# Nanobody replacements against a bacterial BrnT family toxin

The target, a BrnT family toxin: MKFVWDEHKNQINIKKHGVSFDEAKEVFDGSPLVYFDVDSSLNEDRYIAIGFSGARLLAVAFVNRDAGTTRIISARKALKSEEKRYGRGY

The starting nanobody (both chains numbered sequentially): QVQLVESGGGLVQPGGSLRLSCVASGFTVSDFDMNWFRQAPGKEREFVAGVLAFSDITYYADSVKGRFTVSRDDAKNTVYLQMNSLKPEDTGVYYCKRSRILDAPTLWGQGTQVTVSS

Folding the sequences together gives this model.
Amino acid sequence: MKFVWDEHKNQINIKKHGVSFDEAKEVFDGSPLVYFDVDSSLNEDRYIAIGFSGARLLAVAFVNRDAGTTRIISARKALKSEEKRYGRGY
Amino acid sequence: QVQLVESGGGLVQPGGSLRLSCVASGFTVSDFDMNWFRQAPGKEREFVAGVLAFSDITYYADSVKGRFTVSRDDAKNTVYLQMNSLKPEDTGVYYCKRSRILDAPTLWGQGTQVTVSS
């Protein structure tokens, strides 16, 4: 799986959320809980991946661009509700 | 020519089960996010369930979680939706969707009708 992103957005995300997109891509090395982002899926289907980047649980917004390429849009620490869903696997 | 053809819809009683199939032609289903949507009369099309490209990761709308299972059979180039414990609110036309990527636009099937009624 290959990852792409807008580096300017990565820097904004680091300042705003304390999470780099380099860390965010680690979520996909595990078994993330994925859900369809109804509010953000307008012209393209967008998703949220909930998973670990190591010791911390993240929520990563992403799209698939082409065969095997994932674009990271934003990343943050998971909300409490997302932690509970991840623990159940649903 | 690329296309998606849904089948397996029908009339079923509440609590019943149906298995929908979405057969793809002209492209490889595992290369795309493949999603199921549904549309009830007088309502907008809503997301139901899907499977991500190049993975076995599946995801579900809250309204169907635990009752529906999406799967992909790469050998048959087919996506399935197993629907269990059906309710009247599951009634609608079910569409298979190939998600848009760079040079391959969104593709919709023609849909298959599911009716859950006594």

None of these nanobodies was made or assayed; all structures and binding effects are predictions.

## 1. Positions 57, 101 and 104

With isoleucine 57 to proline, isoleucine 101 to glycine and alanine 104 to glycine, predicted affinity fell sharply. No reliable pose emerged. Ile57 in CDR2 had packed against target Val34, and Ile101 in CDR3 against target Arg65 and Asp66; Ala104 had no steady contact. Lost packing and altered loop flexibility may both have mattered. The starting design remained the parent sequence, since only improved mutants were carried forward.

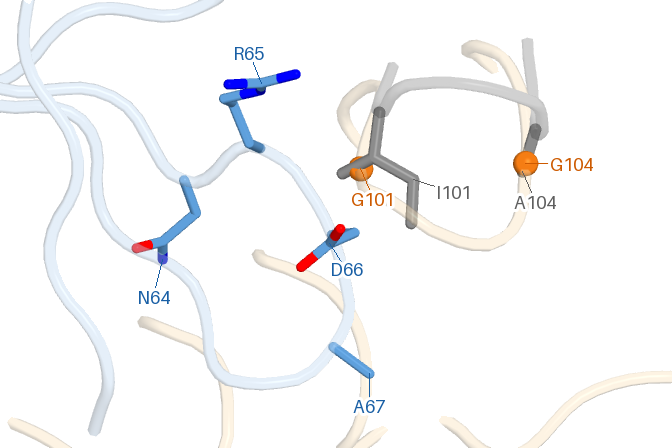
Isoleucine 101 and alanine 104 to glycine, overlaid on the parent pose near target Asn64 to Ala67 (old side chains gray, new orange, target blue). Each close-up shows one of several predicted models, with close polar atoms joined by dashes; the text counts only contacts that most of the models share.

## 2. Positions 54, 100 and 101

The mutant combining phenylalanine 54 to asparagine, arginine 100 to proline and isoleucine 101 to glycine was predicted to bind more weakly. Packing of position 54 (CDR2) on target Ala67 and Gly68, and of position 101 on target Arg65 and Asp66, faded to glancing contact. Pro100 only brushed the target, and a new backbone hydrogen bond from binder Leu102 to target Asp66 apparently could not compensate.

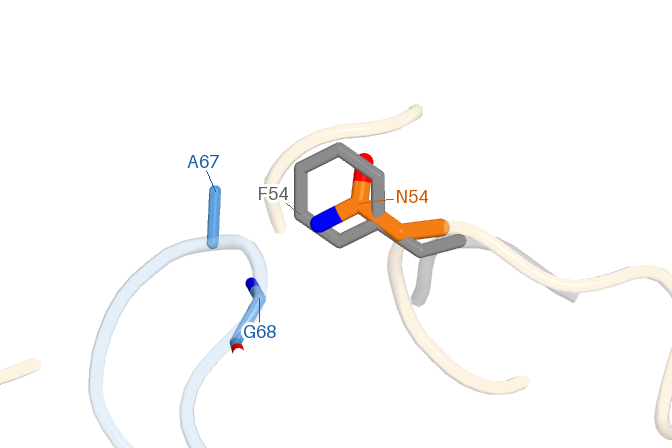
Phenylalanine 54 to asparagine beside target Ala67 and Gly68.

## 3. Positions 52, 54 and 102

Leucine 52 to glutamine, phenylalanine 54 to threonine and leucine 102 to isoleucine made predicted binding much weaker. The complex could not be modelled with confidence. Leu52 in CDR2 had rested on target Tyr47 and Phe62, an aromatic patch probably ill suited to a polar amide, though no replacement was isolated.

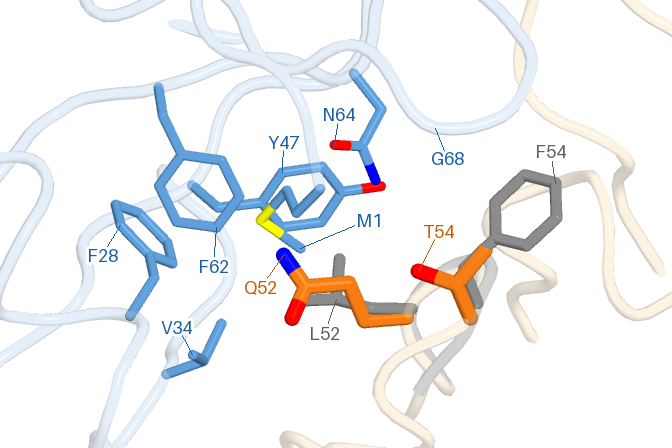
Leucine 52 to glutamine and phenylalanine 54 to threonine, overlaid on the parent pose near target Tyr47, Phe62 and Gly68.

## 4. Positions 35, 54 and 57

Under asparagine 35 to arginine, phenylalanine 54 to valine and isoleucine 57 to glycine, computed affinity dropped steeply. The pose became uncertain. Asn35 in CDR1 had hydrogen-bonded to target Asp45 and Tyr47. Arginine may have been too long there, while the other replacements shrank hydrophobic side chains that had met the target.

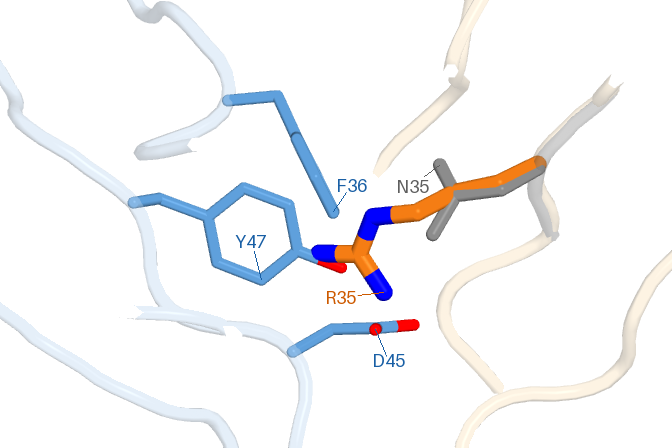
Asparagine 35 to arginine, overlaid on the parent pose near target Phe36, Asp45 and Tyr47.

## 5. Positions 33, 54 and 59

All told, the mutant with aspartate 33 to leucine, phenylalanine 54 to threonine and tyrosine 59 to methionine bound far more weakly in the model. It had no dependable pose. Asp33 in CDR1 had hydrogen-bonded to target Tyr47 and Asn64, and Tyr59 in CDR2 to the same tyrosine. Neither leucine nor methionine offers an equivalent polar group.

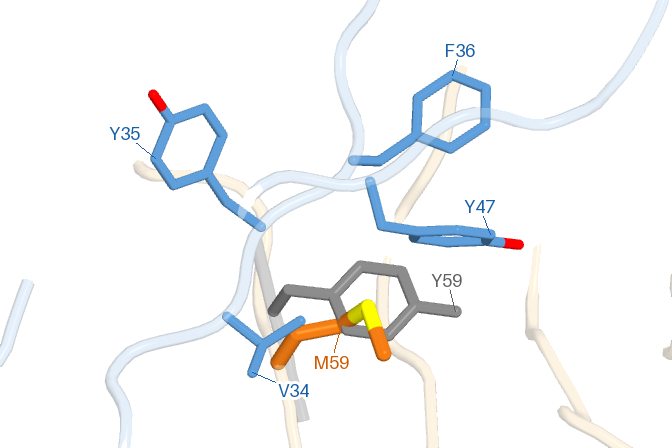
Tyrosine 59 to methionine beside target Val34, Tyr35, Phe36 and Tyr47.

## 6. Position 59

Tyrosine 59 to asparagine made predicted binding far weaker. No convincing complex formed. Tyr59 had both packed on the target's strand residues Val34 and Tyr47 and hydrogen-bonded to the latter. Asparagine is polar too, but presumably lacked the ring's reach and surface.

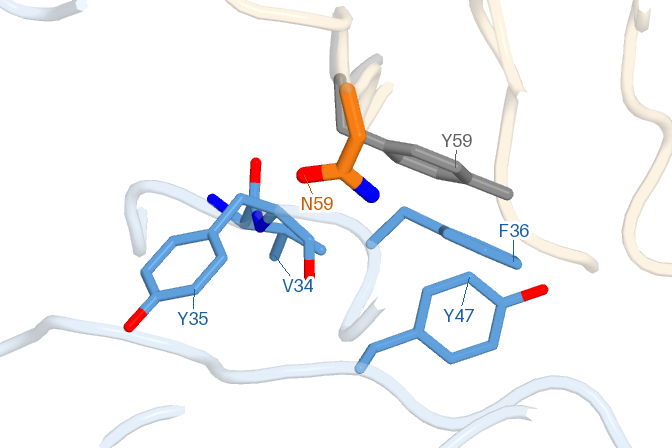
Tyrosine 59 to asparagine, overlaid on the parent pose near target Val34, Phe36 and Tyr47.

## 7. Position 97

Under lysine 97 to arginine, predicted affinity went down sharply. The nanobody could no longer be placed reliably. Lys97 in CDR3 had formed a salt bridge with Asp45 in a target loop. Arginine kept the charge, so its bulkier, flat tip may not have fitted.

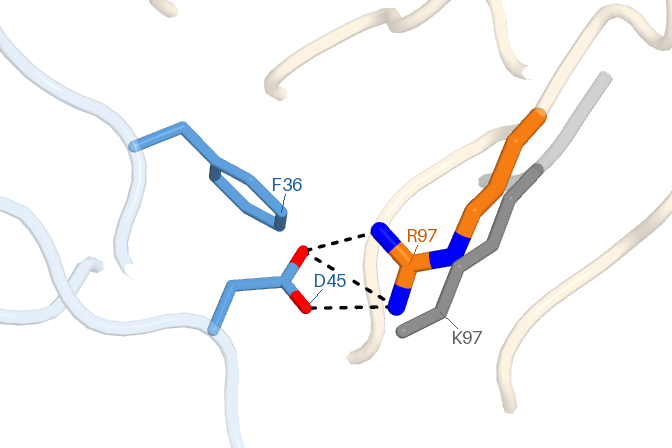
Lysine 97 to arginine beside target Phe36 and Asp45.

## 8. Position 33

The aspartate 33 to proline mutant was expected to bind much more weakly. It yielded no trustworthy pose. Proline could not supply the aspartate's hydrogen bonds to target Tyr47 and Asn64, and may also have strained CDR1.

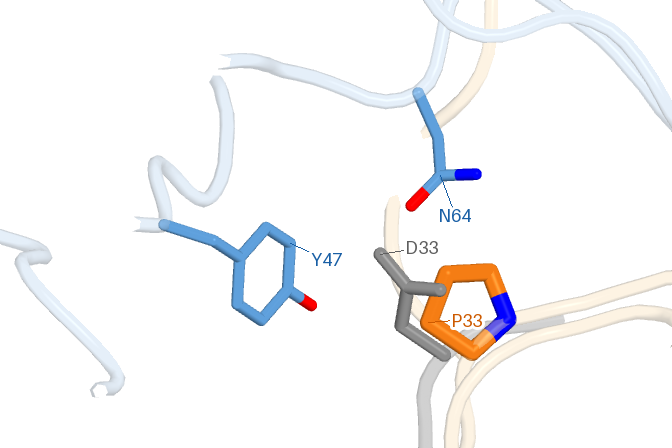
Aspartate 33 to proline beside target Tyr47 and Asn64.

## 9. Position 54

Phenylalanine 54 to aspartate made modelled binding weaker. The ring had packed on target Ala67 and Gly68, whereas aspartate merely grazed Gly68. Although binder Asp31 picked up contact with that alanine, the result suggested a preference for a large nonpolar group at position 54.

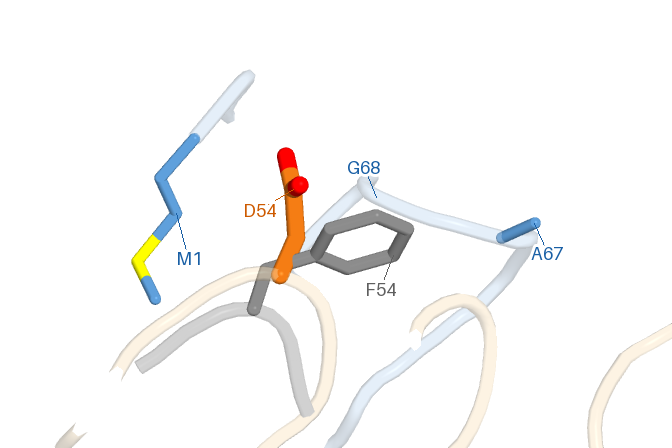
Phenylalanine 54 to aspartate beside target Met1, Ala67 and Gly68.

## 10. Positions 100 and 102

Under arginine 100 to lysine and leucine 102 to arginine, predicted affinity went up. Leu102 had only skimmed target Arg65 and Asp66. Arg102 made a backbone-to-backbone hydrogen bond with the former and packed and formed a salt bridge with the latter, which binder Ile101 released. Position 100 stayed peripheral, so this grip on the target strand was the likelier cause, though neither replacement was tried alone. This mutant became the parent sequence.

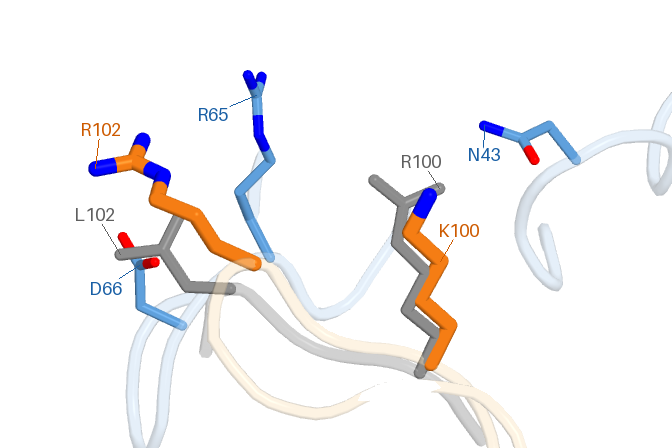
Leucine 102 to arginine and arginine 100 to lysine beside target Asn43, Arg65 and Asp66.

## 11. Positions 35, 97 and 101

All told, the mutant with asparagine 35 to tyrosine, lysine 97 to threonine and isoleucine 101 to tyrosine was predicted to bind far more weakly. Its placement was unreliable. It removed two side chains that had bonded to target Asp45, including the salt-bridging lysine, and the added rings may have crowded the interface.

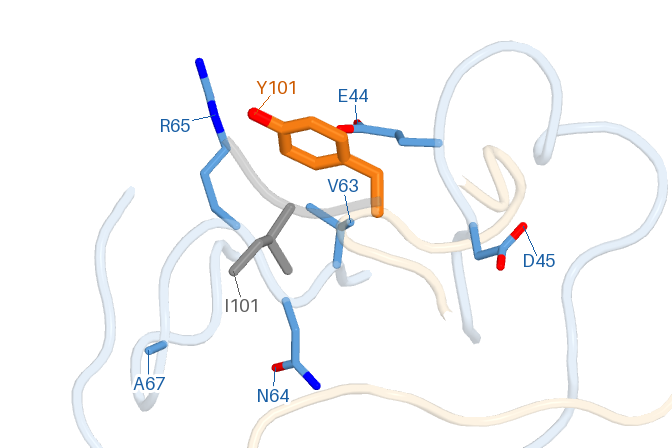
Isoleucine 101 to tyrosine, overlaid on the parent pose near target Asp45, Asn64 and Arg65.

## 12. Positions 53, 55 and 101

Alanine 53 to serine, serine 55 to arginine and isoleucine 101 to valine made predicted binding stronger. In CDR2, the new Ser53 hydroxyl hydrogen-bonded to target Asn64. Position 55, previously without a steady partner, now hydrogen-bonded to the backbone of target Phe28 and Gly30, plausibly thanks to arginine's length. Val101 kept the packing on target Arg65.

Binder Phe54 also moved from target Ala67 and Gly68 to the more hydrophobic Met1 and Phe28, while binder Asp31 met target Ala67. Any of these shifts could have helped, and all three replacements entered the parent sequence.

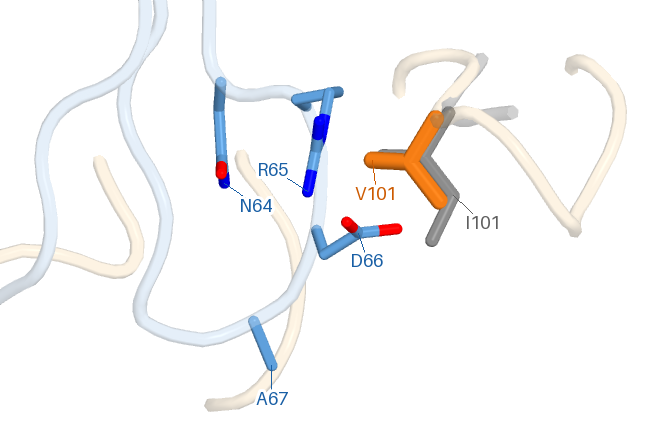
Isoleucine 101 to valine beside target Asn64, Arg65, Asp66 and Ala67.

## 13. Position 56

Under aspartate 56 to glycine, computed affinity rose. Neither residue touched the target steadily. Binder Val101 gained packing on target Asn64, while binder Ser53 lost its hydrogen bond there. These contacts did not clearly explain the gain; glycine may have eased the CDR2 turn. The replacement was carried forward.

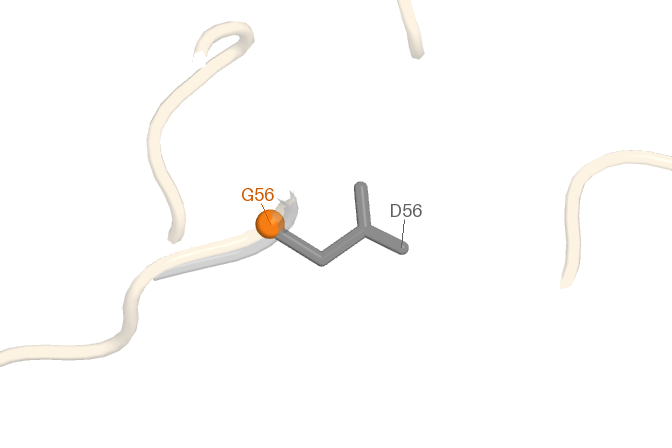
Aspartate 56 to glycine, with no target residue close enough to draw.

## 14. Positions 32, 52 and 59

The mutant combining phenylalanine 32 to glutamine, leucine 52 to phenylalanine and tyrosine 59 to valine bound much more weakly in the prediction. Phe52 kept leucine's partners, and Gln32 gave up only a marginal contact. Val59 still packed on the target strands but could not hydrogen-bond to target Tyr47, and binder Asp33 also lost hold of that tyrosine. Packing apparently could not substitute for those bonds.

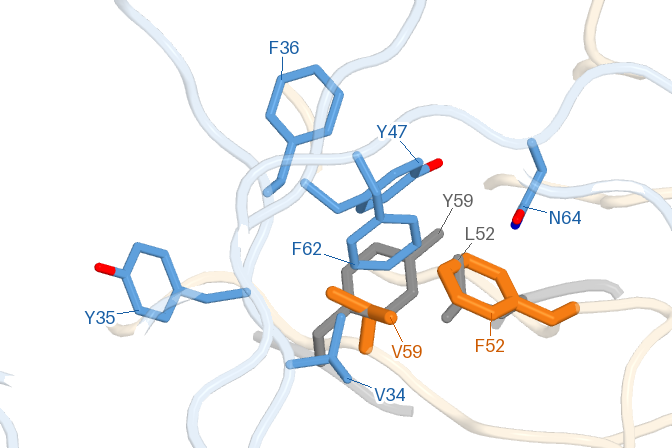
Tyrosine 59 to valine and leucine 52 to phenylalanine beside target Val34, Phe36, Tyr47 and Phe62.

## 15. Positions 33, 35 and 54

Aspartate 33 to leucine, asparagine 35 to lysine and phenylalanine 54 to isoleucine made predicted binding far weaker. Lys35 formed a salt bridge with target Asp45, and Ile54 packed on target Met1, Phe3 and Phe28. However, Leu33 lacked the hydrogen bonds to target Tyr47 and Asn64, binder Leu52 left that tyrosine, and the framework's Phe37 and Phe47 came off target Phe36. These losses seemed to outweigh the gains, which included new CDR1 contacts with target Ala67 and Gly68.

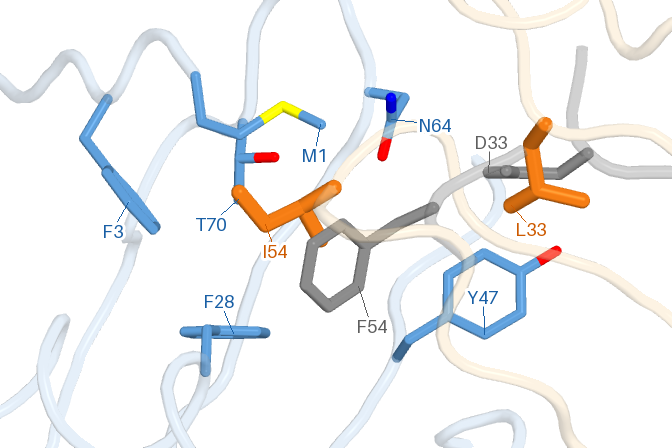
Phenylalanine 54 to isoleucine and aspartate 33 to leucine beside target Met1, Phe28, Tyr47 and Asn64.

## 16. Positions 52 and 54

Under leucine 52 to arginine and phenylalanine 54 to isoleucine, predicted affinity fell steeply. No credible pose remained. Leu52 had sat against target Val34, Tyr47 and Phe62, where burying a charge would probably be costly, although losing the ring at position 54 may also have counted.

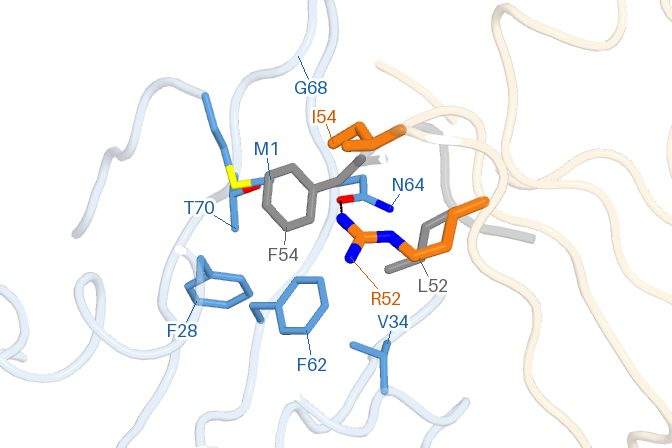
Leucine 52 to arginine and phenylalanine 54 to isoleucine beside target Met1, Phe28, Val34 and Phe62.

## What the predictions favored

Mutant 13 was the best design, predicted to bind far more strongly than the start: QVQLVESGGGLVQPGGSLRLSCVASGFTVSDFDMNWFRQAPGKEREFVAGVLSFRGITYYADSVKGRFTVSRDDAKNTVYLQMNSLKPEDTGVYYCKRSKVRDAPTLWGQGTQVTVSS

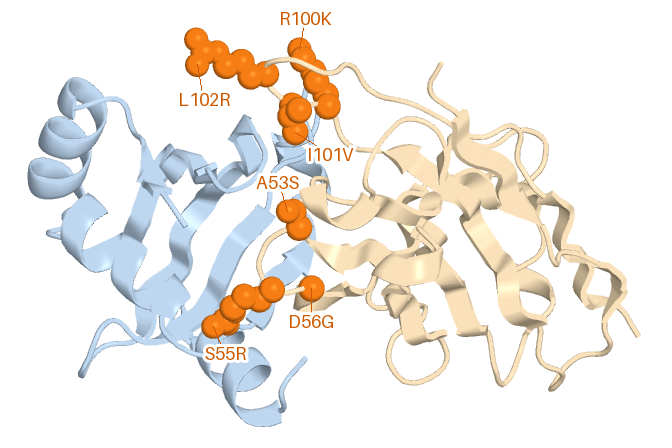
The final complex, with the target pale blue, the nanobody pale orange and side chains differing from the start as orange spheres.

The predictions favored keeping a polar core: binder Asp33, Asn35 and Tyr59 hydrogen-bonding to target Tyr47, and binder Asn35, Lys97 and Ser99 engaging target Asp45. Around it they favored hydrophobic packing, with binder Leu52 and Ile57 on the target strands, Phe54 on target Met1 and Phe28, and the framework phenylalanines on target Phe36.

Predicted gains came from the edges, in mutants carrying Arg55 to reach the target backbone, Gly56 in the CDR2 loop, and Val101 and Arg102 along target Asn64 to Asp66. The final model kept the backbone bond from Arg102 to target Arg65 but not its salt bridge. The predictions argued against altering the polar core, even by lysine 97 to arginine, against small polar residues at binder position 54 and, less directly, against polar or charged ones at 52.